User: The target is a DUF4129 domain-containing protein from Methanoculleus.

Target sequence: MEEREIPPVEIGDLPPREAATLLFRALRARLGIPETKTPRNCARIAPDHAAFFERYELIRYAGEVPTEEELQWMKKEARGDEHAA

Starting nanobody, numbered sequentially along the chain: QVQLVESGGGPVEAGGSLRLSCAASGRTFSDYSIAWFRQAPGKEREFLSVLDVKENVVSIADSVKGRFTMSRDPAKITVYLQMNGLKPEDTAVYYCAATRLKFAFMSKKESEYDDWGQGTQVTVSS

A model of the two together, with the target as the first chain:
């Protein structure tokens, strides 16, 4: 049996659209939203985060590539750091 | 619960390298992600890196990016912190810690980690 471990990738080295998907999955989980929910469903369930989910919908389904500034904003939103301050 | 044991600390000259090991054991280890923190004398515990085991993604603190890297040996349930270009300001007690939180690549707060090792001293001399 071939056991080739895929080395961990530093998050800053992920392709932009893959990074956005990871952040979407992280935010959805932090909000307690089931993994079966689409970005559109998540926006309706959690309207305080609708801008995030609406932006991610375009990245996922419309082929848009997030900018570095957008990824930084999405990272802060998914992490929720403003609530710790 | 997971038991964590750090090793590999010690004295090292400035510019040198060390590799720290965190050996993890427990019935549910595969449910955990592992992070490294350090605490210098008189300072708060500082996040350094986390391996999100489920997502296979590493997050490294900006202060050590480029000098420190994190890896694992899945056969031994061991994670490593490779520290290169060590400086006197890297002198600290280094801890590994574990969390069951999902998407732990985002988990940089001490309070998000439930299980902690005893720590290993790293002393960097000039």
């Amino acid at each position: 049996m071939e056991e080739r471990e895929i080395p961990p990738v530093e998050i800053g080295d992920l392709p932009p659209r893959e990074a956005a998907t990871l952040l979407f999955r992280a935010l959805r989980a932090r909000l307690g939203i089931p993994e079966t929910k689409t970005p559109r469903n998540c926006a309706r369930i959690a309207p305080d985060h609708a801008a995030f989910f609406e932006r991610y919908e375009l990245i996922r389904y419309a082929g848009e590539v997030p900018t570095e500034e957008e990824l930084q904003w999405m990272k802060k939103e998914a992490r929720g750091d403003e609530h710790a301050a | 619960q997971v038991q964590l044991v750090e090793s590999g600390g010690g004295p090292v000259e400035a510019g040198g390298s060390l590799r720290l090991s965190c050996a993890a054991s427990g019935r549910t280890f595969s449910d955990y992600s592992i992070a490294w923190f350090r605490q210098a004398p008189g300072k708060e515990r500082e996040f350094l890196s986390v391996l999100d085991v489920k997502e296979n993604v590493v997050s490294i603190a900006d202060s050590v990016k480029g000098r420190f890297t994190m890896s694992r040996d899945p056969a031994k349930i061991t994670v490593y912190l490779q520290m290169n270009g060590l400086k006197p300001e890297d002198t600290a007690v280094y801890y590994c810690a574990a969390t069951r939180l999902k998407f732990a690549f985002m988990s940089k707060k001490e309070s998000e980690y439930d299980d902690w090792g005893q720590g290993t001293q790293v002393t960097v001399s000039s």

All structures and binding changes here are computed predictions, not laboratory measurements.

What does p.Val58Leu + p.Phe105Val + p.Met106Phe do to the nanobody?

Expert: Predicted binding is greatly reduced. In the starting design, our reference, CDR2's Val58 forms backbone hydrogen bonds with target Val9 and Ile11. In CDR3, Phe105 rests against target Ile11, Leu22 and Leu23, and Met106 against Ala78 and Arg79. The variant cannot be placed reliably. Shrinking Phe105 may leave a hydrophobic gap, but no substitution is tested alone.

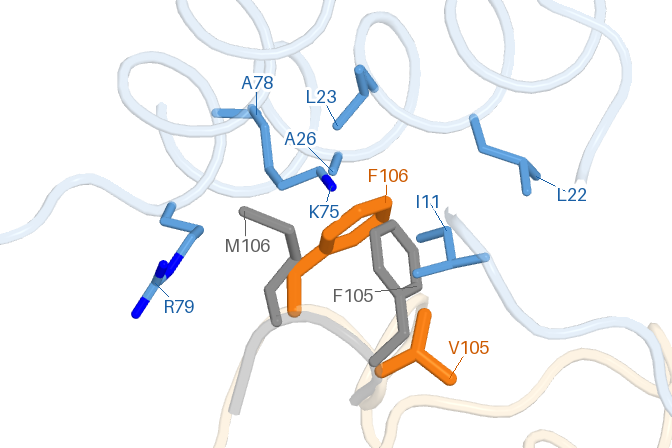
Binder p.Met106Phe + p.Phe105Val near target Ile11, Leu22, Leu23, Ala78 and Arg79, with old side chains gray, new ones orange and target residues blue. Only one of the repeated predictions is pictured each time, with dashes for its possible hydrogen bonds; the text goes by what most predictions agree on, which may be fewer bonds.

User: What about p.Asn56Met + p.Val57Asn in CDR2?

Expert: This pair is predicted to be very harmful. Binder Asn56 hydrogen-bonds to the backbone of target Ile6 and Val9, while Val57 touches target Leu22. No dependable binding geometry emerges for the variant. Putting a polar amide beside that leucine is one plausible cost.

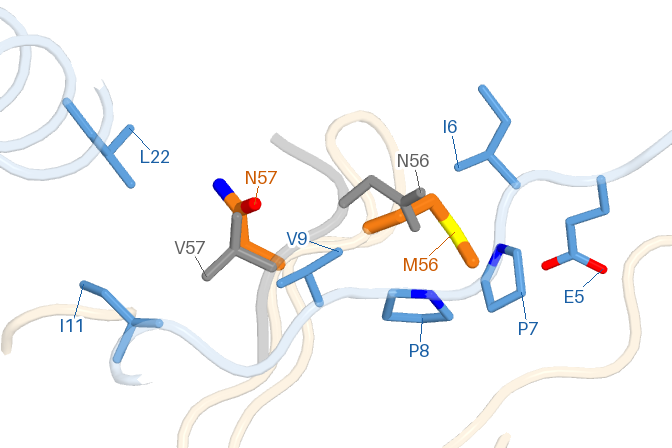
Binder p.Asn56Met + p.Val57Asn, overlaid on the reference pose, near target Ile6, Pro8, Val9 and Leu22.

User: And p.Asn56Ile + p.Val57Leu + p.Val58Arg?

Expert: Predicted binding falls sharply, and the variant's position is uncertain. These binder residues normally run alongside the target's Ile6 to Ile11 loop. A long, charged arginine may suit the spot by target Pro8 less well than valine, though either neighbouring substitution could contribute.

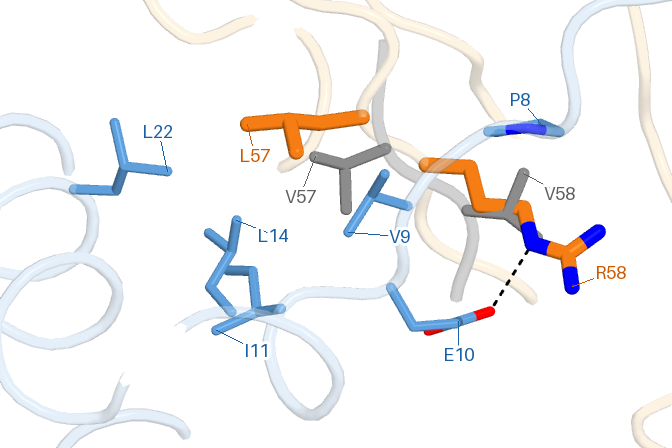
Binder p.Val58Arg + p.Val57Leu near target Pro8, Val9, Glu10, Ile11 and Leu22.

User: How does p.Val58Ile + p.Ser59Thr fare?

Expert: It is predicted to be helpful and becomes the reference. Binder Ile58 keeps valine's contact with target Pro8 and its backbone bonds to Val9 and Ile11. Thr59, like serine, only grazes target Ile11, and binder Met106 now reaches target Ala26. Both new residues are beta-branched, which may favor an extended strand, but the local contacts hardly explain the gain.

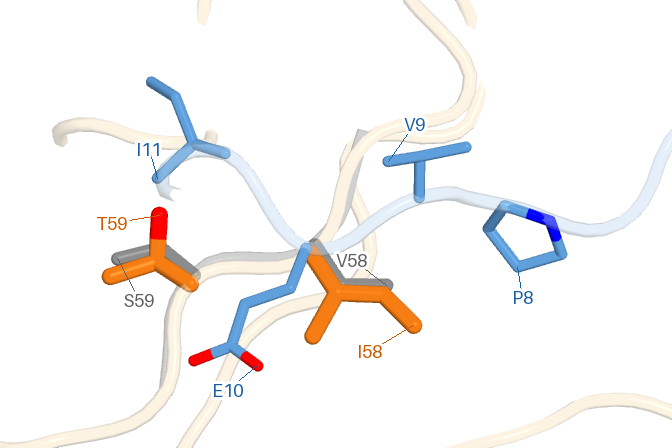
Binder p.Val58Ile + p.Ser59Thr beside target Pro8, Val9, Glu10 and Ile11.

User: What happens with p.Phe103Ile + p.Ser107Lys in CDR3?

Expert: Predicted binding is much reduced. Binder Phe103 spans Leu22, Arg25, Ala26 and Ala29 on a target helix, whereas isoleucine reaches only Arg25 and Ala26. Ser107 brushed target Arg79, and lysine finds no lasting partner. The lost aromatic coverage is a likely cause, although added positive charge could matter too.

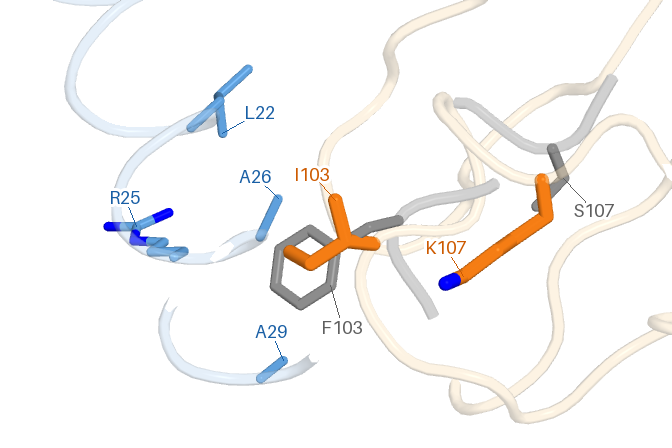
Binder p.Phe103Ile + p.Ser107Lys with target Leu22, Arg25, Ala26 and Ala29.

User: Next is p.Leu51Val + p.Asn56Phe + p.Lys109Tyr.

Expert: The combination is predicted to be strongly harmful. In CDR2, Val51 still touches target Pro8. Phe56 lies along target Ile6, Pro7 and Pro8 but loses asparagine's hydrogen bond to Ile6. In CDR3, Tyr109 meets target Glu82, where lysine had only glancing contacts nearby, and Met106 leaves target Ala26. The added contacts apparently do not compensate.

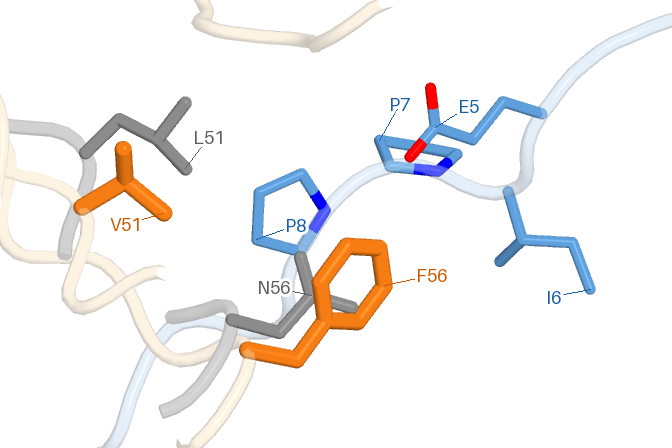
Binder p.Asn56Phe + p.Leu51Val near target Glu5, Ile6, Pro7 and Pro8.

User: What if the pair is p.Asn56Phe + p.Phe103Gln?

Expert: Predicted binding is again far lower, with no trustworthy arrangement of the complex. Binder Phe56 cannot supply asparagine's side-chain hydrogen bond, and Gln103 replaces the ring covering the target helix with a flexible polar group. Disturbing both regions may be too much.

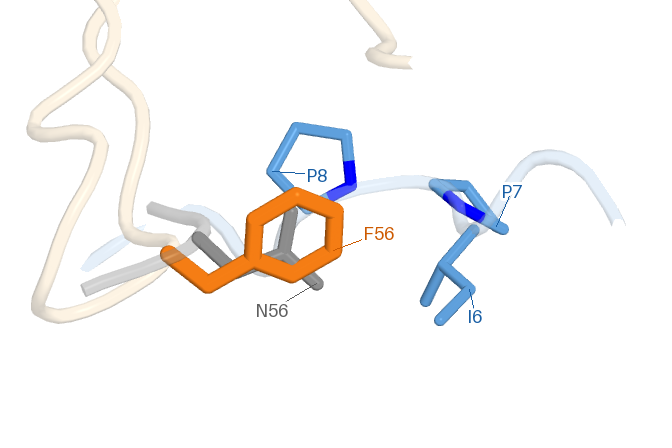
Binder p.Asn56Phe beside target Ile6, Pro7 and Pro8.

User: How about p.Ile58Glu + p.Thr59Val + p.Lys109His?

Expert: This variant is predicted to be harmful. Binder Glu58 retains the backbone pairing but now lies against target Glu10, where like charges may repel. Val59 makes fuller contact with target Ile11, His109 only skims Arg79, and binder Met106 trades target Ala26 for Leu23. Preserving the backbone bonds does not appear sufficient.

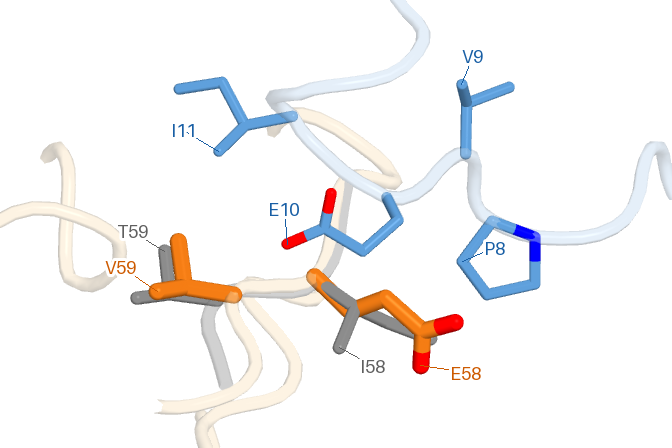
Binder p.Ile58Glu + p.Thr59Val alongside target Pro8, Val9, Glu10 and Ile11.

User: What comes of p.Val57Ile + p.Phe105Leu + p.Met106Gln?

Expert: A large reduction in binding is predicted, and the docking is unresolved. Binder Val57 has only light contacts in the reference, but Phe105 covers target Ile11, Leu22 and Leu23, and Met106 lies against Ala26, Ala78 and Arg79. Removing the ring and making its neighbour polar probably undermines this largely hydrophobic packing.

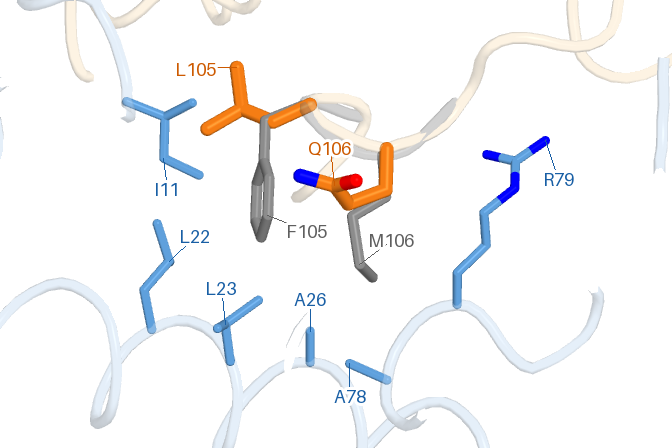
Binder p.Met106Gln + p.Phe105Leu, overlaid on the reference pose, near target Ile11, Leu22, Leu23, Ala78 and Arg79.

User: And p.Ile58Val + p.Met106Leu + p.Lys109Arg?

Expert: Predicted binding is improved, making this the reference, with Thr59 carried along. The restored binder Val58 keeps the same loop contacts, and Val57 settles against target Ile11. Leu106 holds target Ala78 and Arg79, although methionine's Ala26 contact and the backbone hydrogen bond to Arg79 disappear. Binder Arg109 reaches target Glu82. Its charge suits that acidic neighbour, but no salt bridge is modelled, and the credit cannot be divided among the substitutions.

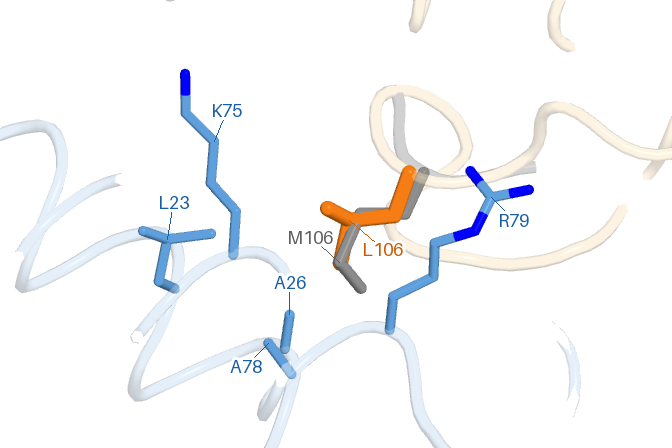
Binder p.Met106Leu near target Leu23, Ala26, Lys75, Ala78 and Arg79.

User: What is the effect of p.Asn56Leu + p.Val57Ile?

Expert: The pair is predicted to be harmless, with binding about unchanged, so the reference stays. Binder Leu56 keeps the backbone bond to target Val9 but loses the Ile6 bond and Pro8 contact. Binder Val58 also loses its bond to target Ile11. Meanwhile Ile57 extends from target Ile11 to Leu14 and Leu22, perhaps offsetting those losses. Asn56 therefore seems replaceable in some settings.

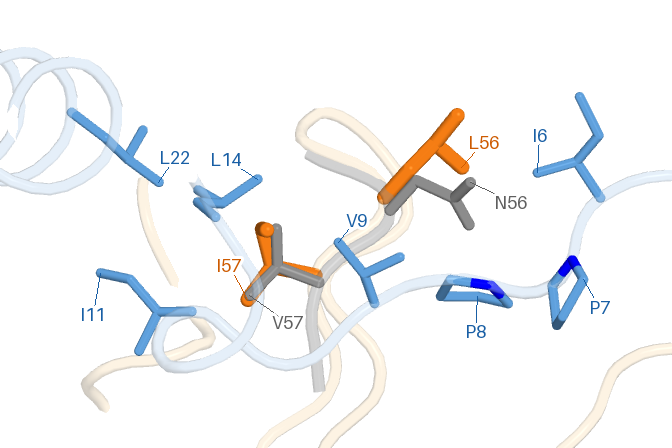
Binder p.Val57Ile + p.Asn56Leu with target Ile6, Pro8, Val9, Ile11, Leu14 and Leu22.

User: What about p.Glu55Gly + p.Val58Met + p.Arg109Glu?

Expert: These are predicted to be very harmful together, leaving no credible placement. Glycine removes CDR2 Glu55's salt bridge to target Arg25 and its contact with Leu22. Met58 gives up beta-branching, and Glu109 puts an acid where arginine met target Glu82. Any of these could contribute.

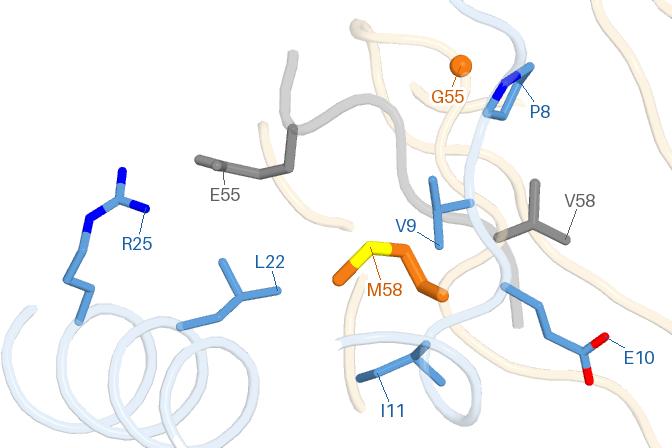
Binder p.Val58Met + p.Glu55Gly, overlaid on the reference pose, near target Pro8, Val9, Ile11, Leu22 and Arg25.

User: How does p.Phe103Pro + p.Leu106His do?

Expert: Predicted binding is severely reduced, and the complex is poorly defined. Proline removes the binder's ring from the target helix and constrains the CDR3 backbone. Histidine brings polarity to where Leu106 met target Ala78 and Arg79. Both plausibly weaken the hydrophobic fit.

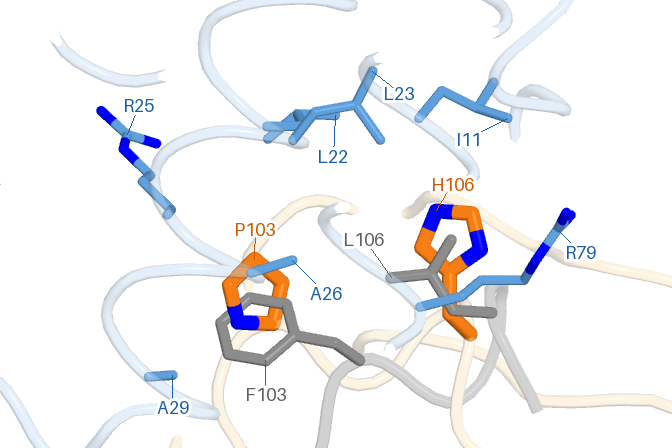
Binder p.Phe103Pro + p.Leu106His near target Leu22, Arg25, Ala26, Ala29 and Arg79.

User: And p.Leu51Asn + p.Ser107Pro?

Expert: The variant is predicted to be highly harmful, and its orientation is unclear. Binder Leu51 offers target Pro8 a nonpolar surface that asparagine would imitate poorly. Ser107 has no persistent target contact, so any cost from proline would presumably come through CDR3's shape.

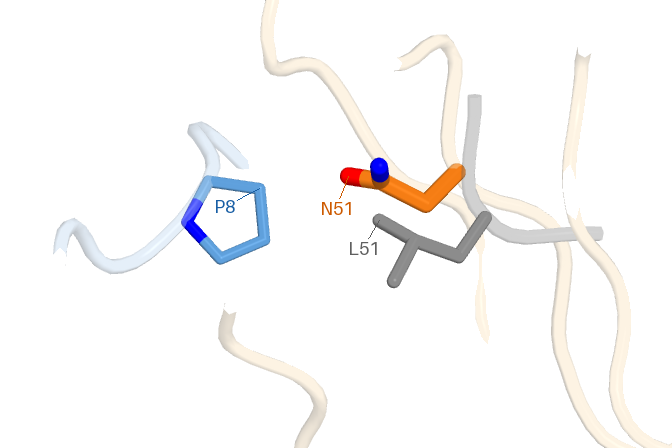
Binder p.Leu51Asn next to target Pro8.

User: What does p.Val58Leu + p.Phe103Glu + p.Lys108Asp do?

Expert: Predicted binding drops steeply. In CDR3, Asp108 turns lysine's like-charge encounter with target Arg79 into a salt bridge, but Glu103 loses hold of the helix. Binder Leu58 touches target Ile11 without the former backbone pairing. Binder Glu55 also releases target Arg25 and Leu22, and Asn56 loses its bond to target Ile6. These losses seem to outweigh the better charge match.

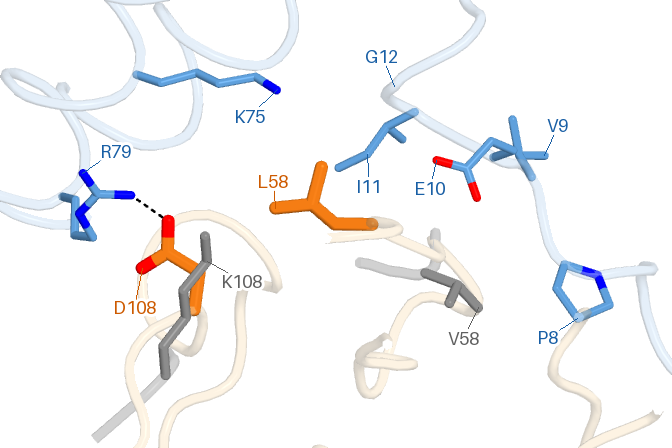
Binder p.Val58Leu + p.Lys108Asp with target Pro8, Val9, Ile11, Lys75 and Arg79.

User: What about p.Asn56Tyr + p.Ser107Glu?

Expert: Predicted binding is greatly reduced. Binder Tyr56 keeps hydrogen bonds to target Ile6 and Val9 and lies along Ile6, Pro7 and Pro8. Glu107, like serine, has no stable target partner. The contacts do not explain this result.

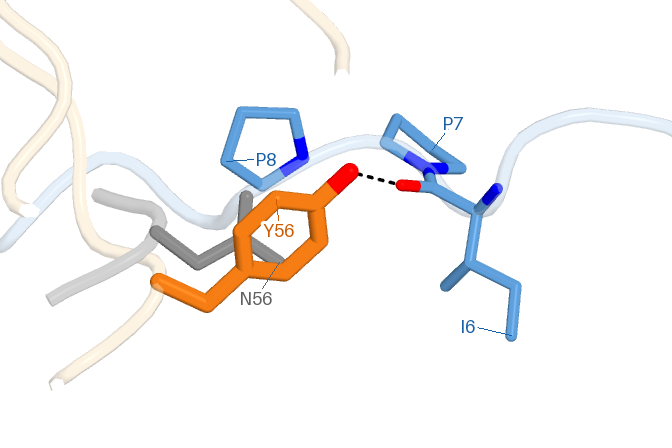
Binder p.Asn56Tyr beside target Ile6, Pro7 and Pro8.

User: Which design comes out best overall?

Expert: The one that differs from the start by p.Ser59Thr + p.Met106Leu + p.Lys109Arg. Its predicted binding is improved, and its modelled interface is moderately confident.

Final sequence: QVQLVESGGGPVEAGGSLRLSCAASGRTFSDYSIAWFRQAPGKEREFLSVLDVKENVVTIADSVKGRFTMSRDPAKITVYLQMNGLKPEDTAVYYCAATRLKFAFLSKRESEYDDWGQGTQVTVSS

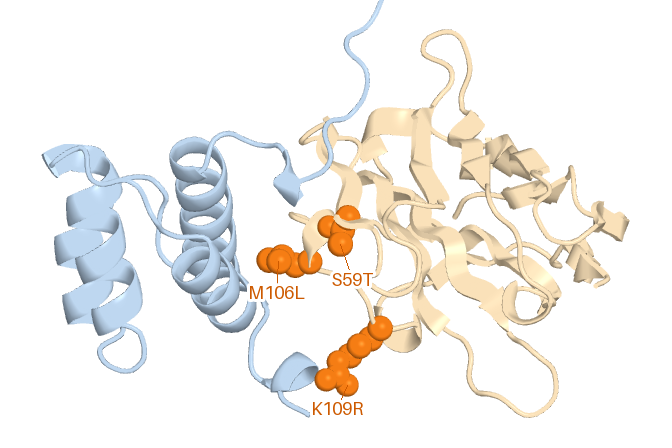
The final complex, with the target pale blue, the binder pale orange and side chains that differ from the start as orange spheres.

User: What does this target want from a binder?

Expert: The predictions favor a CDR2 strand paired with the backbone of target Val9 and Ile11. Binder position 58 does best with valine or isoleucine, alongside nonpolar Leu51 against target Pro8 and valine or isoleucine at 57. Asparagine suits 56, with leucine tolerated beside Ile57. Thr59 accompanies both gains. Binder Glu55 and framework Lys65 supply complementary charges for target Arg25 and Glu10.

In CDR3, they favor phenylalanines at 103 and 105, covering the target helix from Leu22 to Ala29 and neighbouring Ile11. Leucine or methionine fits 106, against target Ala78 and Arg79, and the best design has Arg109 by target Glu82.

Since substitutions always come in groups, the warnings are inferences. The predictions argue against replacing either phenylalanine, and against aromatics at binder position 56, charges at 58, polar residues at 106, and charge or proline at 107. An extra contact or salt bridge is not expected to make up for losing the strand pairing and aromatic packing.